The target is a transposase IS4-like domain-containing protein from Pseudomonadota.

Target sequence: MKPRNAIKKDLFTADHQHLCDKGLMLKQGTIVDATLNHAPSSTKNAQGERDPDMHQTRKGNQWYFGMKAHIGVDAQSGLVHHVAGTVANVADVTMVDQLLHGEEVDVFGDAGFTGVHKRAEHQSRAVRWWIAMRPGQRKVLTDFADDQQISLVETVKAKVRAKVEHPFRVIKQQFGYLKTRYRGLKKNTTQLMTLFGLANIWLARKALLAGS

Starting nanobody, numbered sequentially along the chain: QVQLVETGGGLVQTGGSLRLSCKASGRTSDIIVVGWFRQAPGKERDFVAKIEWDDGIPTYADSVKGRFTISRDNASNMVYLLMNNLKPEDTAVYYCAAAVLRPIDGGIFLIRVYWGQGTQVTVSS

Backbone model:
């Protein structure tokens, strides 16, 4: 009998295959993204070092404790095809290899993925990288057309990336997932896989219910 | 492929108003965003304003905020630039540009910018 975590992973994989069989996972490209999930305060101990899986990190001007949920999302359908969990201090750019299905030509990511194309694990990939410019780089773009043609392309890239918000919104609003609910990385990652599998069904519900 | 044609340029006095039009044709369903740009004599081409095709969300260069309004008409595939309180420094050739996104076979996204040929705006003192 498989452990409960293995059963949840098998469900996510079967979900993904079912959506592919229905033509709903179009493999037109992948959006990679990550979000912080705050750890409950009760996981903090007197010495502050009893849970090494939960680390302080920074997003914008704030410091956070918790883990990251990393996802690979189909750029056309908005459906999730890869999920990974890490401690919060893992750089987003290091996780991309685990979030791609390998059939992509185009990969989209926010500015946290700057430099991904230079990493050794991607050197054999025939992929075009559409990584958002950092806010500081956008601020120094002049009004000159060469710079603003870049800004038009940034708008297109942002429109594609916006689809990644749909699965996150579904798990938060429809399934009520706001903070991590377990101790440790493994159980929380398994819960996320289940939630994103359900989010895919919810997002695709209209096409699935239409039958044929 | 998208084609863009600007119209509505002309001569106007300082403080006056003018409305530019950009007609999009071809694969207009691929358009994500349309922008207006301008090029004054002896200068590089500058951003003026842009509008997102689906949501109608506008963005303006600081030099034109409060004076210029960009809008679109979905039914006619038109983008407009209403220019009020014109100043001599607004004198330029005005161009529209469209950035497009098309998913094509083989998991490839076509991302490209198309330009119109421009329309002259002259603001007299």
């Amino acid at each position: 009998m498989k452990p409960r975590n293995a059963i949840k992973k098998d469900l996510f994989t079967a979900d993904h295959q079912h959506l592919c069989d229905k033509g709903l996972m179009l493999k037109q490209g992948t959006i990679v993204d990550a979000t912080l999930n705050h750890a409950p305060s009760s996981t903090k101990n007197a010495q502050g070092e009893r849970d090494p899986d939960m680390h302080q990190t920074r997003k914008g001007n704030q410091w956070y404790f918790g883990m990251k949920a990393h996802i690979g999302v189909d750029a056309q359908s908005g459906l999730v095809h890869h999920v990974a969990g890490t401690v919060a201090n893992v750089a987003d750019v290091t996780m991309v290899d685990q979030l791609l299905h390998g059939e992509e030509v185009d990969v989209f990511g926010d500015a946290g993925f700057t430099g991904v194309h230079k990493r050794a694990e991607h050197q054999s990939r025939a992929v075009r990288w559409w990584i958002a410019m950092r806010p500081g780089q956008r601020k120094v773009l002049t009004d000159f057309a060469d710079d603003q043609q870049i800004s038009l392309v940034e708008t297109v890239k942002a429109k594609v990336r916006a689809k990644v918000e749909h699965p996150f919104r579904v798990i938060k609003q429809q399934f009520g997932y706001l903070k991590t609910r377990y101790r440790g990385l493994k159980k929380n990652t398994t819960q996320l896989m289940t939630l994103f599998g359900l989010a895919n069904i919810w997002l695709a519900r209209k096409a699935l219910l239409a039958g044929s | 492929q998208v084609q863009l044609v600007e119209t509505g340029g002309g001569l106007v006095q300082t403080g006056g108003s003018l409305r530019l039009s950009c007609k999009a044709s071809g694969r207009t369903s691929d358009i994500i965003v349309v922008g207006w740009f301008r090029q004054a004599p002896g200068k590089e081409r500058d951003f003026v304003a842009k509008i997102e095709w689906d949501d109608g969300i506008p963005t303006y260069a600081d030099s034109v905020k409060g004076r210029f309004t960009i809008s679109r008409d979905n039914a006619s595939n038109m983008v407009y630039l209403l220019m009020n309180n014109l100043k001599p420094e607004d004198t330029a050739v005005y161009y529209c540009a469209a950035a497009v996104l098309r998913p094509i076979d083989g998991g490839i996204f076509l991302i490209r910018v198309y330009w119109g040929q421009g329309t002259q705006v002259t603001v007299s003192s």

All structures and binding changes described here are computational predictions, not experimental observations.

The first variant carries P103→Q, G107→L and F109→Y. Binder P103 rests on target Q76, G107 grazes target Q28 and D106, and F109 contacts target A75, D106 and F108 while its backbone hydrogen-bonds to D106 and R128. With these mutations, the binder is expected to bind less tightly than the starting design, which remains the parent sequence. No reliable pose emerges; added bulk may crowd the CDR3 loop.

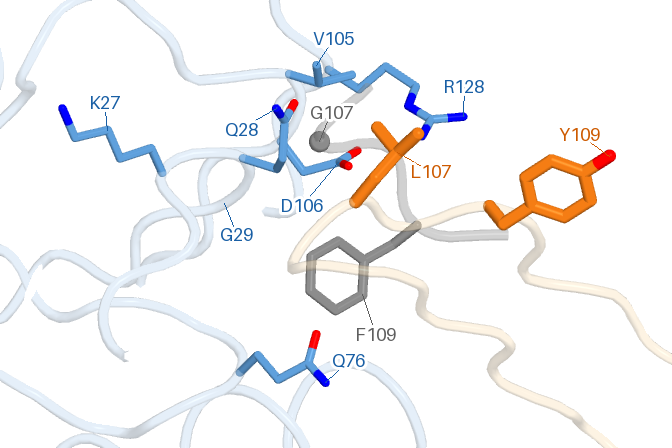
F109→Y and G107→L near target Q28, Q76, D106 and R128, with old side chains gray, new ones orange and target residues blue. These views use one predicted model apiece and draw its polar contacts as dashes; some don't hold up in repeat predictions, and the text doesn't count them.

Next come V33→W and K50→T. Binder V33 lies against target L152 and T155, while K50 touches L152 and hydrogen-bonds to S151. The pair greatly weakens predicted binding. The model cannot place this variant with confidence, but tryptophan may be too large for this helix face and threonine too short to reach S151.

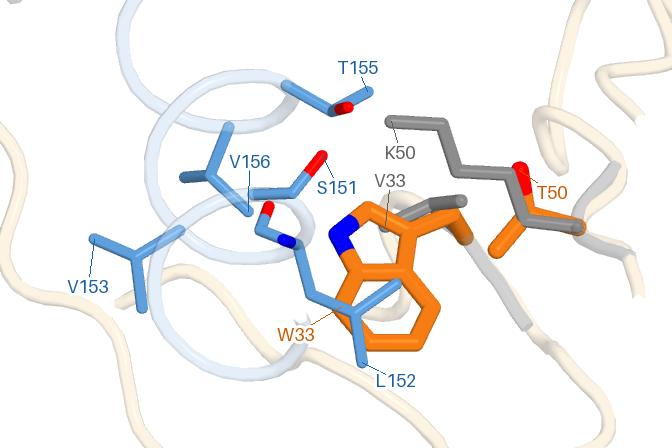
V33→W and K50→T overlaid on the parent pose, near target S151, L152 and T155.

L110→I alters a binder residue with no lasting contact, and V113→Y one that touches target Q149. Together they sharply lower predicted affinity. The pose is uncertain, though an aromatic ring may not fit where valine sits.

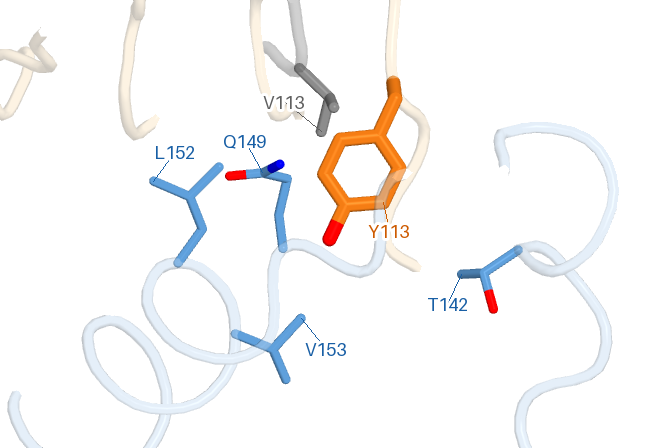
V113→Y near target Q149, L152 and V153.

D54→S changes a binder residue without a steady partner, while F109→L removes the ring lying against target A75, D106 and F108. With both in place, the binder is predicted to bind much worse. No dependable pose results; leucine may fill the ring's space poorly.

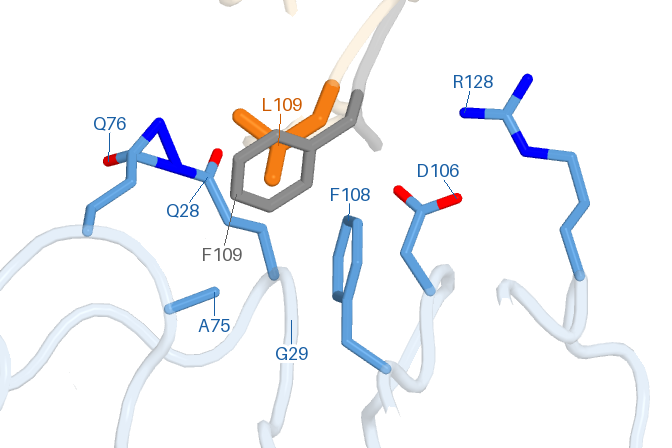
F109→L near target A75, D106, F108 and R128.

The next variant combines I32→L, L101→V and L110→R. Binder I32 touches target V156 and K159, L101 touches V156 and V160, and L110 has no regular partner. Predicted affinity falls far below the parent's. The binder's placement is unresolved, but reshaping the side chains around target V156 could spoil a close hydrophobic fit.

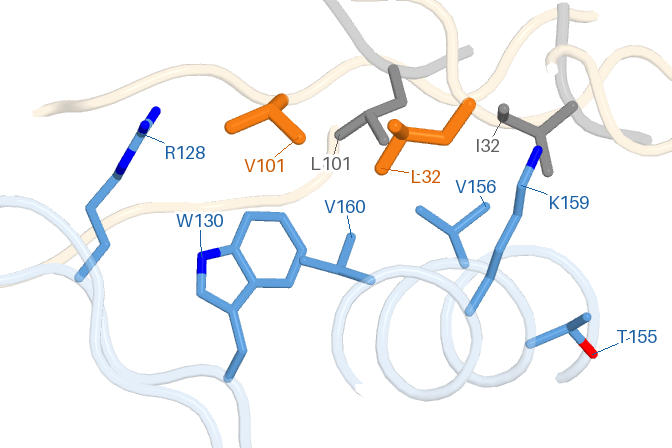
I32→L and L101→V near target V156, K159 and V160.

I104→G and L110→P both replace CDR3 residues that lack steady target contacts. The pair appears beneficial to predicted binding and is carried forward. P110 now lies against target D106, R128 and W130, and G104 brushes Q28. Binder D54 gains a salt bridge to target K159 and I108 a backbone hydrogen bond to R128, although contacts with target A75, Q76 and V105 loosen. Glycine and proline change backbone preferences, so the loop may settle differently.

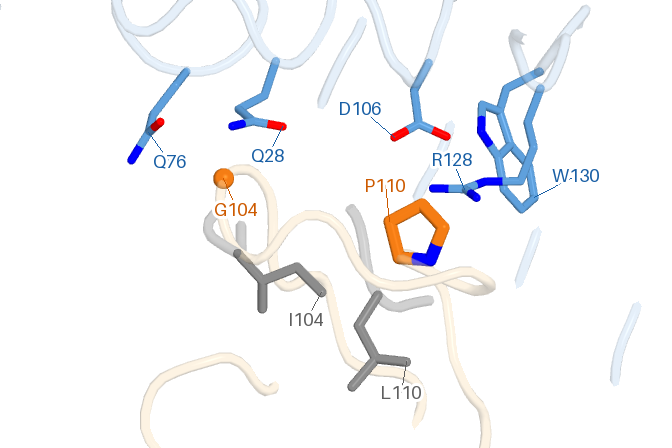
L110→P and I104→G near target Q28, D106, R128 and W130.

I32→K, K50→P and D54→E all face the target helix, where binder I32 touches V156 and K159, K50 hydrogen-bonds to S151 and T155, and D54 pairs with K159. This variant is expected to bind far less tightly. It has no trustworthy pose, but proline cannot supply lysine's hydrogen bonds, and a new lysine could repel target K159.

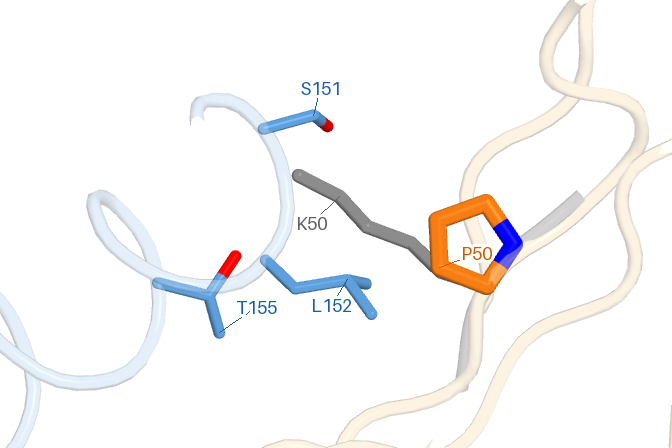
K50→P overlaid on the parent pose, near target S151, L152 and T155.

Now consider D55→N, I108→S and R112→K. Binder D55 forms a salt bridge with target K159, the I108 backbone bonds to target R128, and R112 has no stable contact. The combination strengthens predicted binding and becomes the parent sequence. S108 touches target V105 and hydrogen-bonds to R128, and binder F109 gains target Q28, A75 and Q76. N55 only skims K159, K112 stays unengaged, and P110 largely lets go. Better seating of F109 may outweigh these losses, though no mutation can be credited alone.

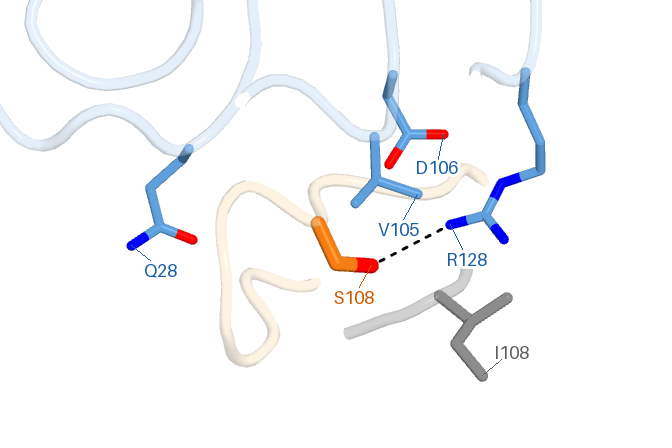
I108→S near target Q28, V105 and R128, with the earlier binder overlaid on the new pose.

G104→T and P110→Y revisit two loop positions: the binder's G104 backbone bonds to target Q28, and P110 grazes D106, R128 and W130. These mutations raise predicted affinity, and both are kept. The T104 backbone bonds to target Q76, while Y110 has no steady contact and binder S108 loses its bond to R128. Binder G106 and G107 now pair backbone to backbone with target Q28 and G29, suggesting that the gain comes from loop alignment.

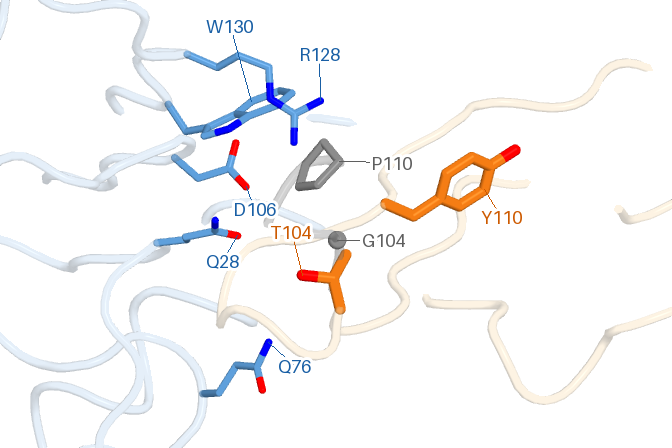
G104→T and P110→Y near target Q28, Q76, R128 and W130.

Next are D54→E, D105→R and F109→G. Binder D54 pairs with target K159, D105 brushes L26, and F109 nestles among A75, Q76, F108 and V160. The variant is predicted to bind far worse. E54 and R105 find no steady partners, G109 only skims target D106 and R128, and binder T104 and G106 lose their backbone bonds. Removing the ring plausibly unseats the loop.

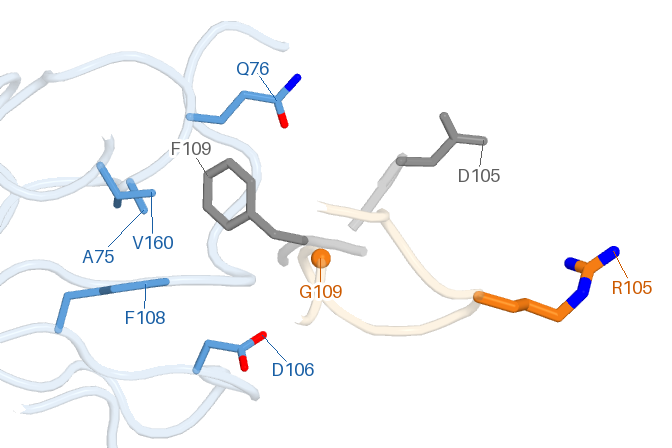
F109→G and D105→R near target A75, Q76, F108 and V160.

G35→S, E52→I and S108→A follow. Binder G35 grazes target L152, E52 rests on T155, and S108 touches Q28 and V105 while its backbone bonds to Q76. Predicted affinity trails the parent's by a wide margin. Without a credible pose, the cause remains unclear.

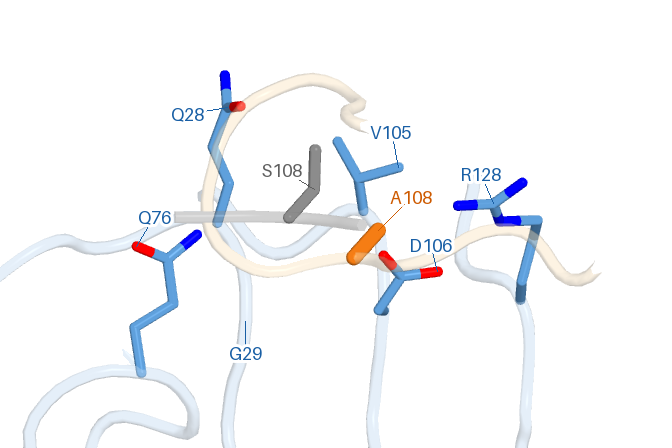
S108→A overlaid on the parent pose, near target Q28, Q76 and V105.

V33→P alters the binder's contact with target L152 and T155, and G107→N replaces a glycine whose backbone bonds to target G29 and Q76. The pair appears strongly detrimental to predicted binding. P33 keeps valine's partners, but N107 trades its bonds for contact with target K27, and binder T104 and G106 lose theirs. Position 107 may have little room for a side chain.

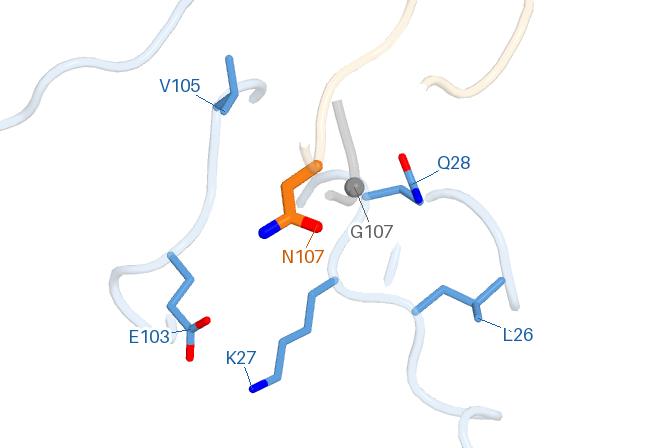
G107→N near target K27, Q28 and V105, with the earlier binder overlaid on the new pose.

P103→L, S108→D and F109→H involve binder residues that all meet target Q76, with S108 also against V105 and F109 against F108 and V160. The binder is expected to bind much less tightly. The pose shifts: L103 touches target A75 and Q76, D108 disengages, and H109 hydrogen-bonds to Q28 and D106, leaving the hydrophobic patch. These polar contacts seem a poor substitute for phenylalanine's fit.

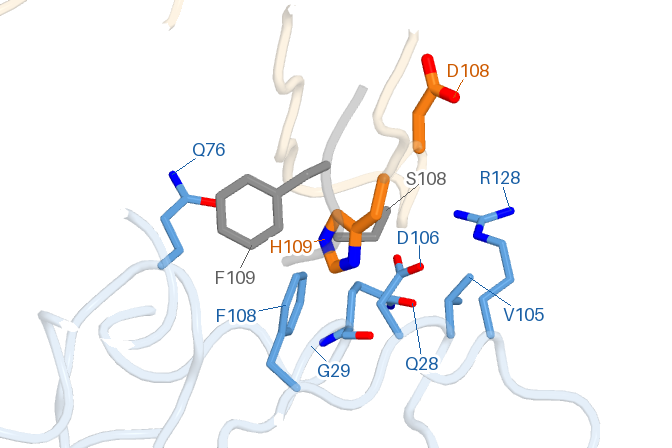
F109→H and S108→D near target Q28, V105, D106 and F108.

D54→Y replaces the binder's salt-bridge partner for target K159, and V113→Q its contact with target Q149. Predicted binding weakens greatly. The model settles on no convincing pose; losing the charge pair could contribute, as could a longer side chain at 113.

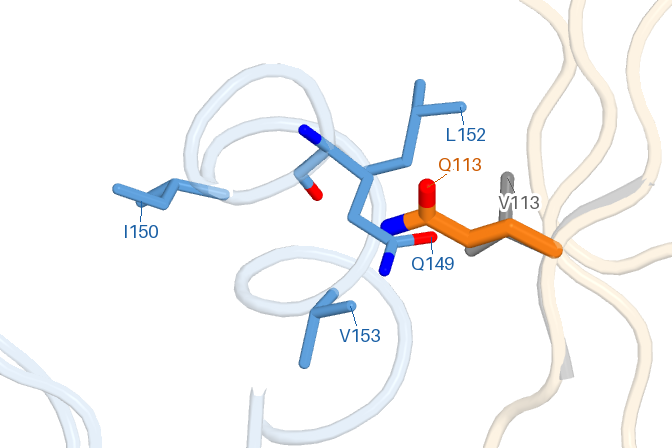
V113→Q overlaid on the parent pose, near target Q149, L152 and V153.

L101→Y enlarges a binder residue touching target V156 and V160, while G106→A adds a methyl group where the backbone pairs with target Q28. Predicted affinity drops steeply. Y101 keeps its partners and adds target F108, but A106 disengages, and contacts with target S151 and V105 are lost. The larger ring may nudge the binder out of position.

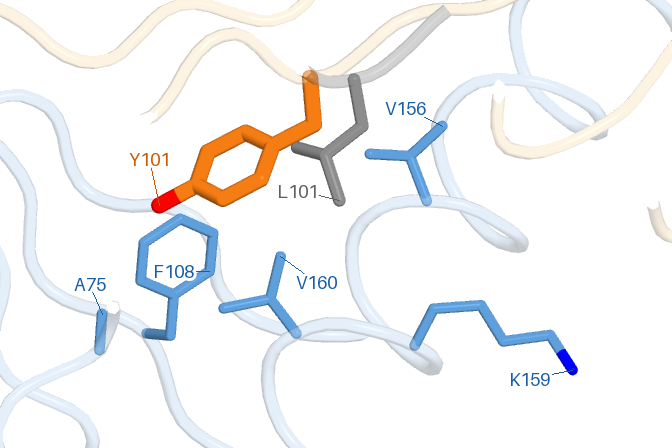
L101→Y near target F108, V156 and V160.

Another variant brings A98→N, G106→L and S108→F. Binder A98 grazes target L152, G106 pairs with Q28, and S108 meets Q28, V105 and Q76. It is predicted to bind worse. N98 has no steady contact, yet L106 retains the backbone bond and F108 of the binder keeps serine's partners. The contacts do not explain the decline.

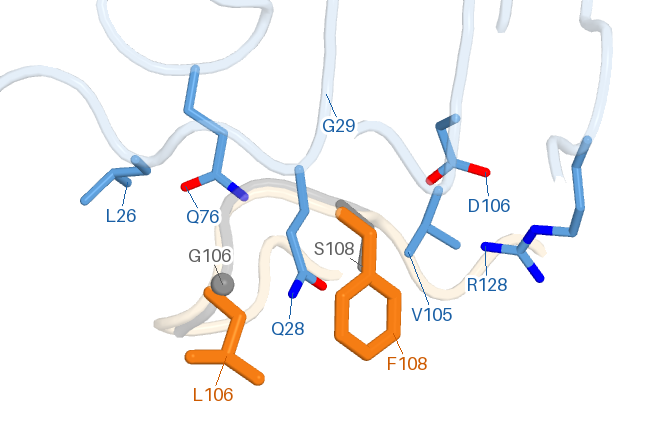
S108→F and G106→L near target Q28, Q76 and V105.

P103→R and T104→L change binder residues that contact target Q76, and F109→I replaces the ring among target A75, Q76, F108 and V160. Predicted affinity is far below the parent's. R103 still touches Q76, but L104 disengages, and binder G106 and G107 lose their backbone pairing. I109 keeps its backbone bonds yet lies only against target F108, suggesting that hydrophobicity without the ring's shape is insufficient.

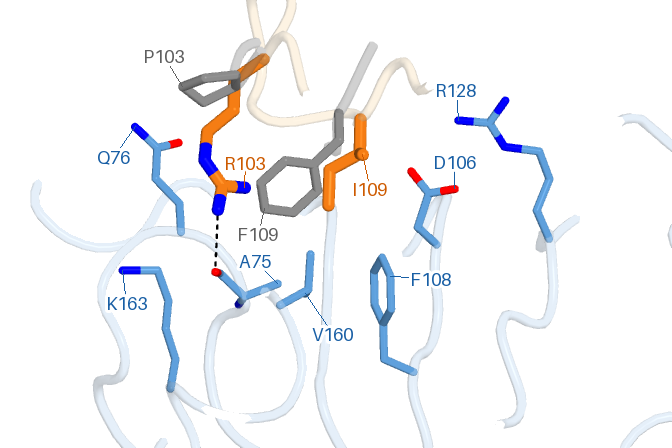
F109→I and P103→R near target A75, Q76, F108 and V160.

V33→T, D54→S and S108→D alter the binder's contacts with target L152 and T155, with K159, and with Q28, Q76 and V105, respectively. The set appears highly detrimental to predicted binding. No firm pose emerges, but the salt bridge is no longer possible, and the new aspartate could repel target D106.

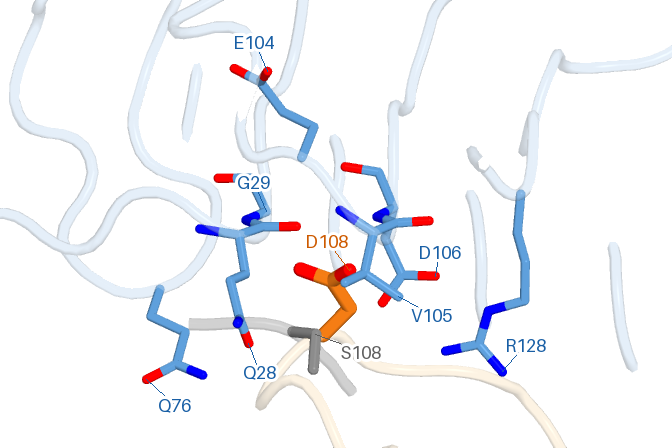
S108→D overlaid on the parent pose, near target Q28, V105 and D106.

The best design overall carries D55→N, I104→T, I108→S, L110→Y and R112→K relative to the start. It has a confidently modelled interface and is predicted to bind far better.

Final sequence: QVQLVETGGGLVQTGGSLRLSCKASGRTSDIIVVGWFRQAPGKERDFVAKIEWDNGIPTYADSVKGRFTISRDNASNMVYLLMNNLKPEDTAVYYCAAAVLRPTDGGSFYIKVYWGQGTQVTVSS

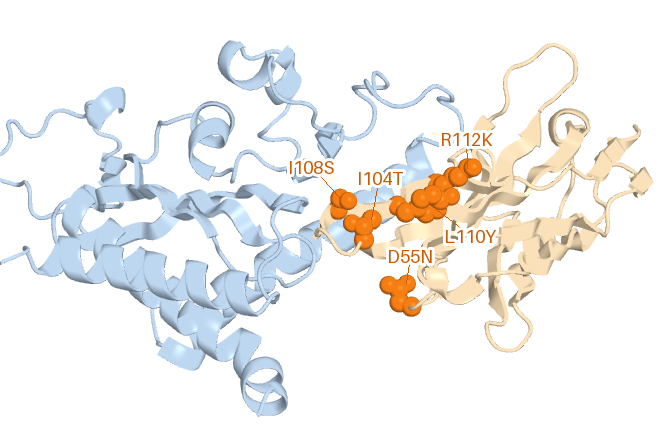
The final complex, with the target pale blue, the binder pale orange and side chains that differ from the start as orange spheres.

Against the target helix spanning S151 to V160, the predictions favor aliphatic binder residues at I32, V33, L101 and I111, with K50 hydrogen-bonding to target S151 and T155 and an aspartate at 54 pairing with target K159. In CDR3, they favor phenylalanine at 109, seated among target A75, Q76, F108 and V160. They also favor T104, G106, G107 and a small, neutral S108, whose backbones bond to target Q28, G29 and Q76.

Gains come with mutations at loosely engaged loop positions such as 104 and 110. The predictions argue against replacing binder F109 or K50, enlarging V33, G107 or V113, or putting an acid at 108. Because every variant combines mutations, these preferences are inferences rather than isolated effects.